# Substitutions in a minibinder for a LytTR family regulator

The target is a LytTR family transcriptional regulator from Cytophagales.

Target sequence: MSTASTASSARANAEELQNLRLYQREVGQQSFPVANLVFLQSETNYTWLYWQDGKRMLMPRTLKFYEPKLPKQHFFRLHRNCVVNARYIVAIEREQGGIFVVLTTGERLAISRRRWTAVKQFIHQYKLSMAN

Starting binder sequence: QRLRFRSDDEASDEAADAAQEAFYRLARERGVSEDDDAAFNRLFVEFIDEGVRSGALADLAEYFGVPLEQ

Computed backbone of the complex, before any changes:
């Protein structure tokens, strides 16, 4: 049995099953599969979590708090204020005014010019890893 | 400048900015560090509860979340 291939697959699956445990007023404690998190958009002192069902949550934390909790094989930093789940990326569009990642949910997220080459490489490698 | 993610509630984004600025100001006044997860989360819950009770944050009540596992 190939330990490297099996371990890599098992690790990826385990990280896809990761949950964020959150408390919301009026609903109580809930577990949210990280796989359902589409992207995170931070501001100065807080972060919006955007979920695949179209809802968003306002969290009193920055991306510094969240990034270590997210599986790195799926989540990629587009720029200092935005992290995206690559599973939801359907296209990259270059238009007047910038370069954008297009999501399955229809949202378009700007890509930092400094990050463009790295984002392209990440998405390419991500698609190759998922095909295997 | 990136094109803004389409939002159905831009007024809520502006309210969120104001609410979070007020919360961080409160945290600084109380000497509560965001590195102290338990104290920081408790203060945020208190802030939100008071804001909803008073009506100041009623429009944001459905959005607020607090991380639990720390």

All structures and effects on binding described here are computed predictions, not laboratory measurements.

1. Q: Binder Pro67 sits in a loop against target Met59, Arg61 and Phe65. Is Pro67Glu predicted to bind better, worse or the same as our reference, the starting design? A: Worse. The model cannot place this variant reliably, so the reference stays. A charged side chain probably suits the greasy methionine and phenylalanine poorly.

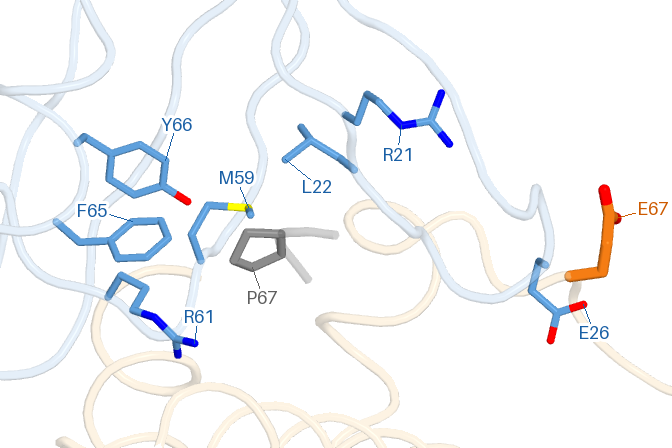
Pro67Glu laid onto the reference pose near target Met59, Arg61 and Phe65, with the old side chain gray, the new one orange and target residues blue. In every panel, a dashed line is a polar contact in that particular model; some don't hold up in repeat predictions, and the text doesn't count them.

2. Q: Binder Asp37, in helix 2, forms a salt bridge with target Arg61. Does Asp37Met weaken or strengthen the predicted association? A: It weakens it, and Asp37 stays. No dependable binding arrangement emerges, plausibly because neutral methionine cannot replace the charge pairing.

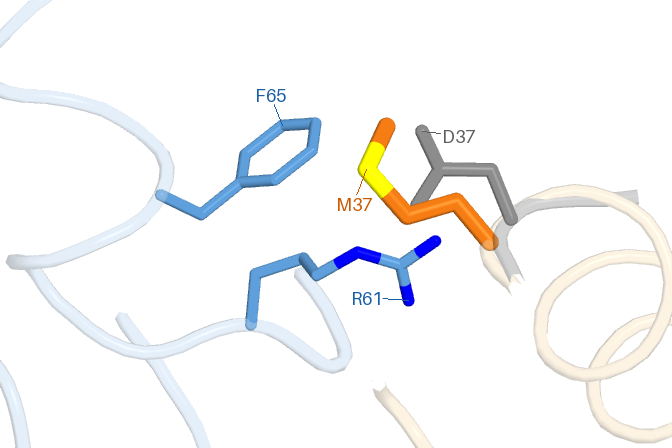
Asp37Met laid onto the reference pose near target Arg61 and Phe65.

3. Q: Binder Tyr63, in helix 3, rests against target Trp48 and Arg56 and makes a backbone hydrogen bond with target Leu58. Could Tyr63Glu cost the binder some grip? A: Yes, the predicted grip loosens, so tyrosine remains. The variant's position is uncertain, but glutamate likely misses the ring's fit against those large side chains.

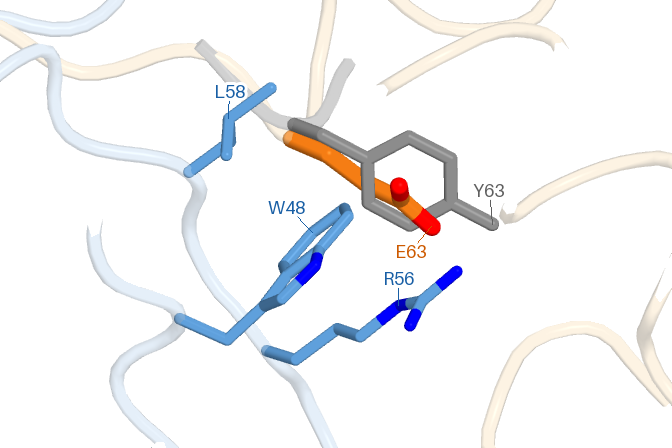
Tyr63Glu with target Trp48, Arg56 and Leu58.

4. Q: Binder Phe64, in the loop after helix 3, leans on target Leu58. Can Phe64Met be regarded as beneficial? A: No, it is predicted to be detrimental and is dropped. The model finds no convincing complex. Methionine is also hydrophobic, so the ring's shape or rigidity may matter.

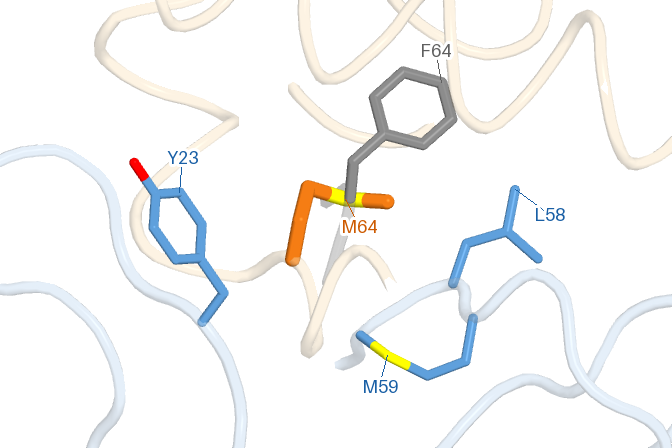
Phe64Met with target Tyr23, Leu58 and Met59.

5. Q: Binder Asp17, in helix 1, touches target Tyr46 and hydrogen bonds to it. Would you expect Asp17Lys to help engagement? A: No, predicted engagement seems unaffected, and the reference stands. Lysine still touches Tyr46 but trades the hydrogen bond for a salt bridge with target Glu43. Elsewhere, binder Glu62 gains a hydrogen bond with target Gln24, while binder Ala16 leaves Tyr46. These changes may cancel out.

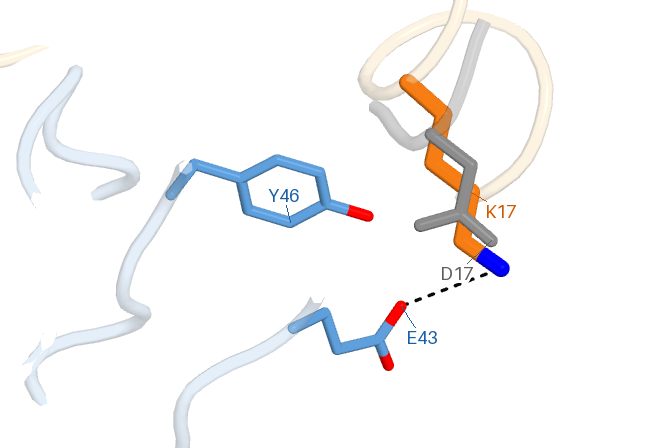
Asp17Lys with target Glu43 and Tyr46.

6. Q: Binder Ala16, in helix 1, nestles against target Tyr46. Is the interaction likely to be reinforced by Ala16Gln? A: No, it is predicted to be undermined, so alanine stays. The complex becomes uncertain, perhaps because a longer, polar side chain crowds the helix's approach.

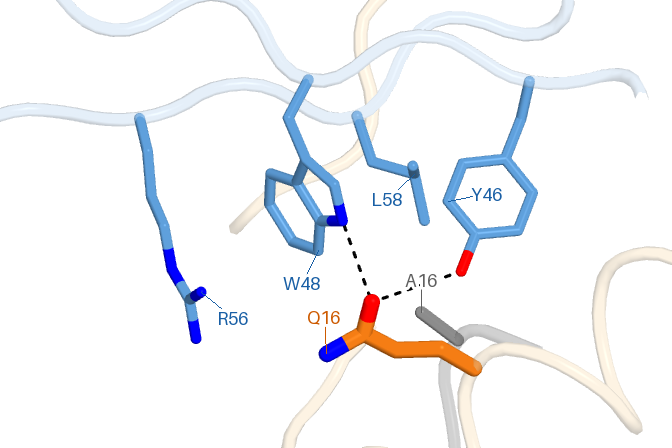
Ala16Gln with target Tyr46, Trp48, Arg56 and Leu58.

7. Q: Binder Gln20, a turn further along helix 1, contacts target Tyr46 and Leu58. Is Gln20Leu better, worse or the same for predicted binding? A: Far better, and it becomes the reference. Leucine keeps those neighbors and adds target Pro60. This patch is largely nonpolar, so a compact hydrophobic side chain probably fills it without the cost of burying a polar amide.

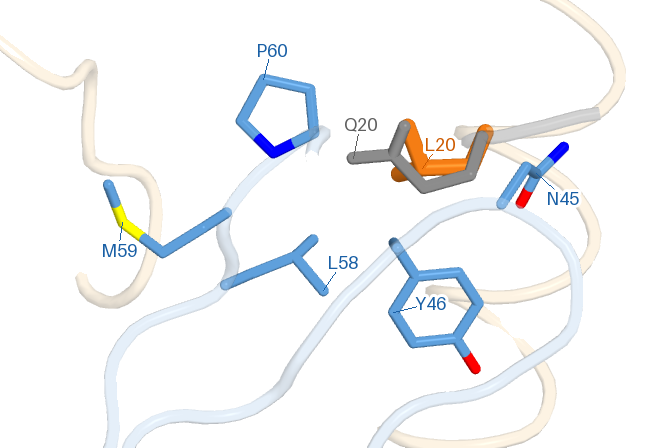
Gln20Leu with target Tyr46, Leu58 and Pro60.

8. Q: Gln1, at the binder's amino terminus, has no lasting contact with the target. Does Gln1Glu weaken or strengthen the association? A: Neither, by prediction, and it is not kept. Glutamate also stays clear of the target, so its charge presumably has little to act on.

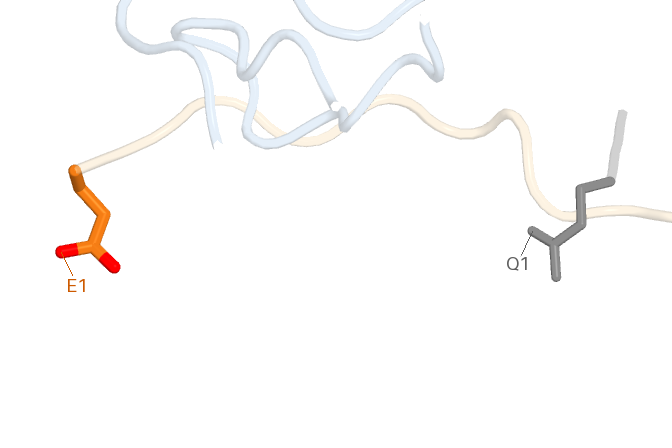
Gln1Glu, with no target residue close enough to draw.

9. Q: Binder Tyr63 lies against target Trp48 and Arg56, with its backbone bonded to target Leu58. Could Tyr63Trp cost some grip? A: Yes, the modelled grip loosens, and tyrosine is retained. Tryptophan makes the same contacts, so they do not explain the loss. With glutamate also faring worse, the site may prefer tyrosine's particular size and shape.

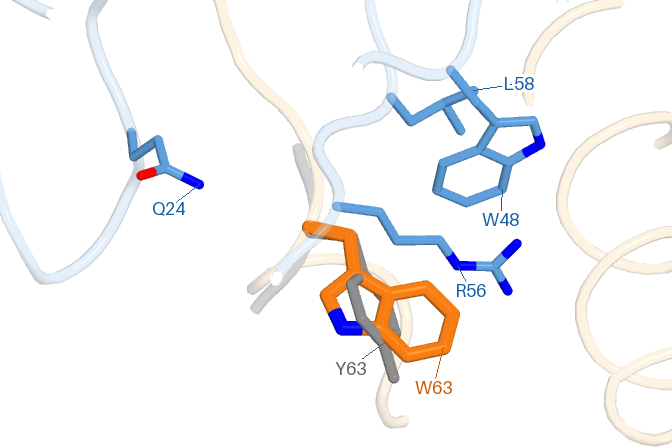
Tyr63Trp with target Trp48, Arg56 and Leu58.

10. Q: In the current reference, binder Pro67 touches target Met59 and Phe65. Can Pro67Tyr be regarded as beneficial? A: Yes, it is predicted to be beneficial and joins Gln20Leu in the reference. Tyrosine leaves Met59, keeps Phe65 and reaches target Leu20, Leu22 and Lys69, although binder Val66 stops packing against target Tyr23. The broad ring likely covers more of this mostly hydrophobic surface.

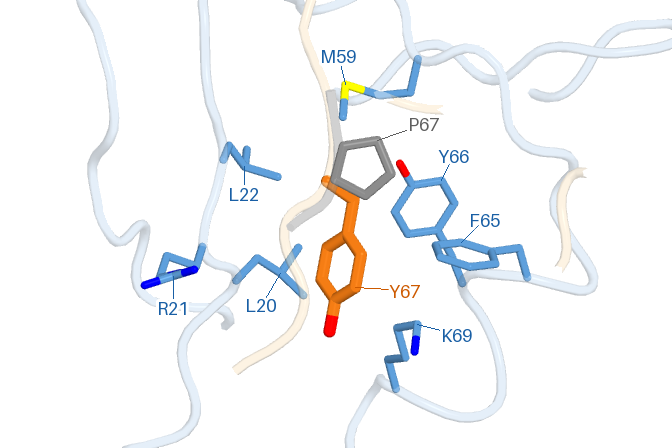
Pro67Tyr with target Leu20, Leu22, Met59, Phe65 and Lys69.

11. Q: Binder Tyr24, in helix 1, touches target Asn45 and hydrogen bonds to the backbone of target Pro60. Would you expect Tyr24Leu to help? A: No, computed engagement is about the same, so Tyr24 stays. Leucine keeps the Asn45 contact without the hydrogen bond, and binder Val66 again meets target Tyr23. The lost bond may be minor, or offset by that packing.

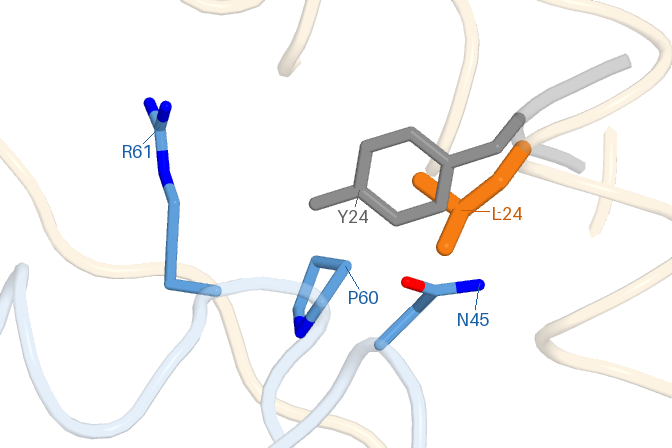
Tyr24Leu with target Asn45, Pro60 and Arg61.

12. Q: Binder Tyr67 spans target Leu20, Leu22, Phe65 and Lys69. Is the interaction likely to be reinforced by Tyr67Glu? A: No, it is predicted to be severely undermined, and tyrosine stays. Glutamate touches target Leu22, Phe65 and Tyr66 but loses Leu20 and Lys69. Elsewhere, binder Arg2 meets target Phe100 and binder Ala16 leaves target Tyr46. As in step 1, an acid seems ill suited to these nonpolar neighbors.

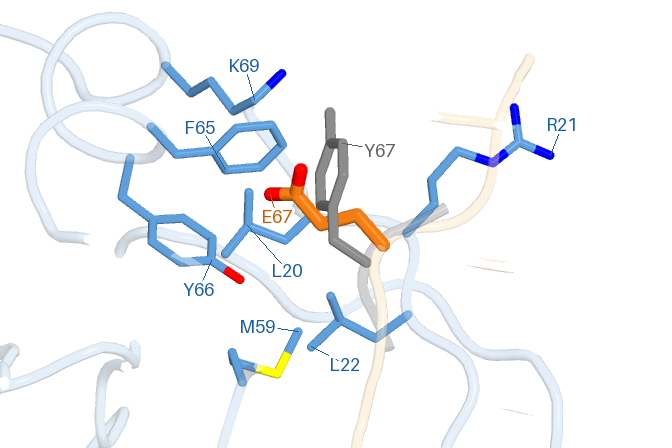
Tyr67Glu with target Leu20, Leu22, Phe65, Tyr66 and Lys69.

13. Q: Binder Asp37 still pairs with target Arg61. Is Asp37Ser better, worse or the same for predicted binding? A: Far worse, so it is discarded. The model cannot settle on a trustworthy complex. Neither small, polar serine nor greasy methionine stands in for aspartate, which suggests that the negative charge is what counts.

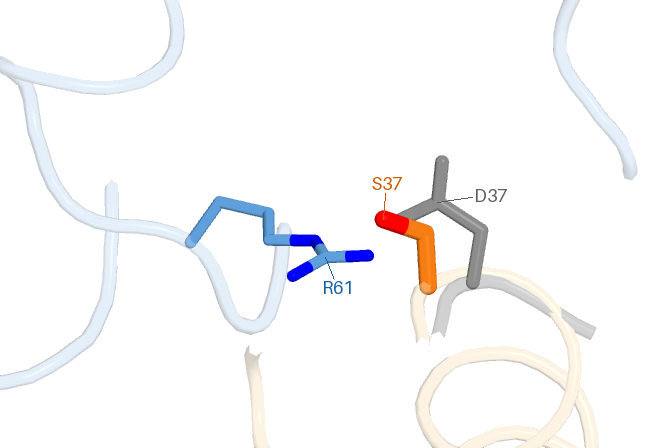
Asp37Ser laid onto the reference pose near target Arg61.

14. Q: Binder Val45, in helix 2, presses against target Tyr23. Does Val45Ala weaken or strengthen the association? A: It weakens it in the prediction, and valine remains. Alanine makes no consistent target contact, probably being too short to reach the ring. Binder Tyr67 also loses target Leu20, while binder Asn41 gains a hydrogen bond to target Arg61.

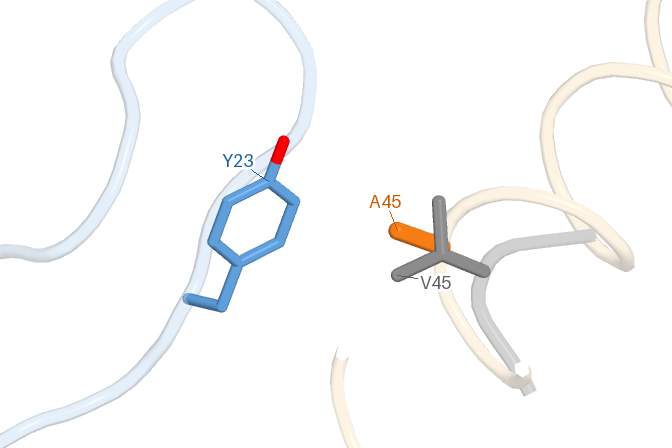
Val45Ala with target Tyr23.

15. Q: Binder Asp17 touches and hydrogen bonds to target Tyr46, close to the like charge of target Glu43. Could Asp17Tyr cost some grip? A: No, the predicted grip stays about as before, as does the reference. Tyrosine contacts target Glu43, Tyr46, Trp48 and Leu58, with hydrogen bonds involving Tyr46 and Trp48. Binder Glu21 and Tyr24 also engage Tyr46. However, binder Ala16, Leu20 and Tyr63 lose target Tyr46, Pro60 and Arg56, respectively, and binder Glu62 nears the like charge of target Glu26. The ring seems to rearrange the interface without improving it.

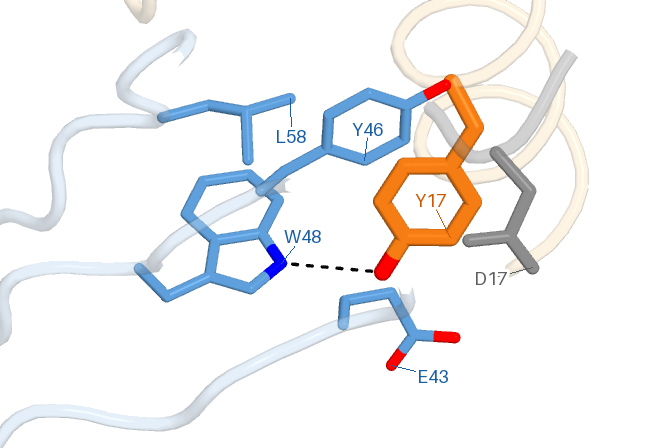
Asp17Tyr with target Glu43, Tyr46, Trp48 and Leu58.

16. Q: Binder Leu20 sits among target Tyr46, Leu58 and Pro60. Can Leu20Tyr be regarded as beneficial? A: No, it is predicted to be detrimental, so leucine stays. Tyrosine touches target Asn45 and Tyr46 but gives up Leu58 and Pro60, and binder Tyr24 loses its hydrogen bond to the Pro60 backbone. The ring is probably too bulky for this patch.

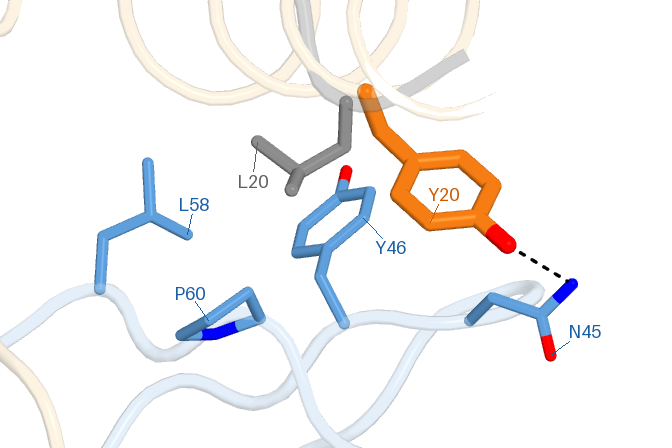
Leu20Tyr with target Asn45, Tyr46, Leu58 and Pro60.

17. Q: Binder Phe5, in the amino-terminal loop, lies against target Phe39 and Leu109. Would you expect Phe5Tyr to help? A: Yes, the prediction says it should, and it enters the reference. Tyrosine keeps those neighbors and adds target Tyr50, Glu107 and a backbone hydrogen bond with target Gln41. Binder Leu3 now meets target His79, binder Arg4 pairs with target Glu43, and binder Val66 returns to target Tyr23. Binder Asp13 loses its salt bridge with target Arg56, and binder Tyr67 leaves target Leu20. The hydroxyl may suit this partly polar site and help seat the loop.

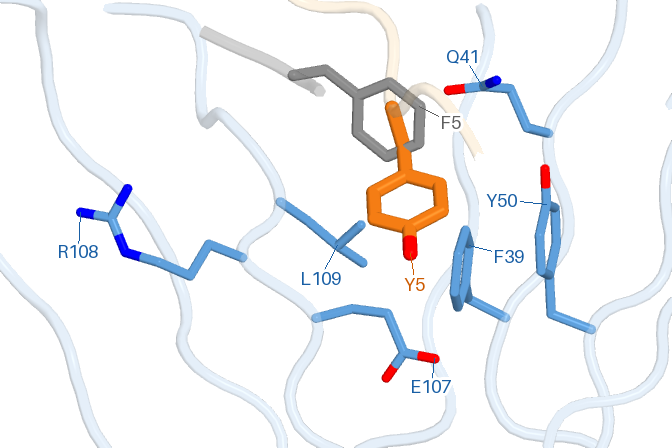
Phe5Tyr with target Phe39, Gln41, Tyr50, Glu107 and Leu109.

The best design overall carries Phe5Tyr, Gln20Leu and Pro67Tyr. It is predicted to bind far better than the starting design, with a confidently modelled interface.

Final binder sequence: QRLRYRSDDEASDEAADAALEAFYRLARERGVSEDDDAAFNRLFVEFIDEGVRSGALADLAEYFGVYLEQ

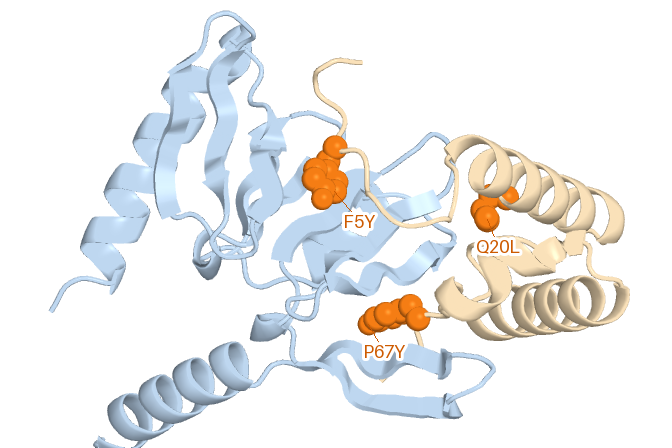
The final complex, with the target pale blue, the binder pale orange and side chains that differ from the start as orange spheres.

So what does this target want? The predictions favor nonpolar surface sized to each site. That means leucine at binder position 20 for target Tyr46, Leu58 and Pro60, tyrosine at 67 for target Leu22 and Phe65, and tyrosine at 5 for target Phe39, Tyr50 and Leu109. They also favor keeping the binder's small Ala16, branched Val45 and aromatic Tyr63 and Phe64, along with an acidic Asp37 opposite target Arg61. Backbone hydrogen bonds from binder residues 63, 65, 66 and 68 to target strand residues Leu58, Tyr23 and Arg21 complete this core.

Binder positions 1, 17 and 24 appear tolerant of the substitutions tried. The predictions argue against glutamate at 63 or 67, removing the charge at 37, shrinking 45, swapping the ring at 64 for methionine, and oversized side chains at 16, 20 or 63.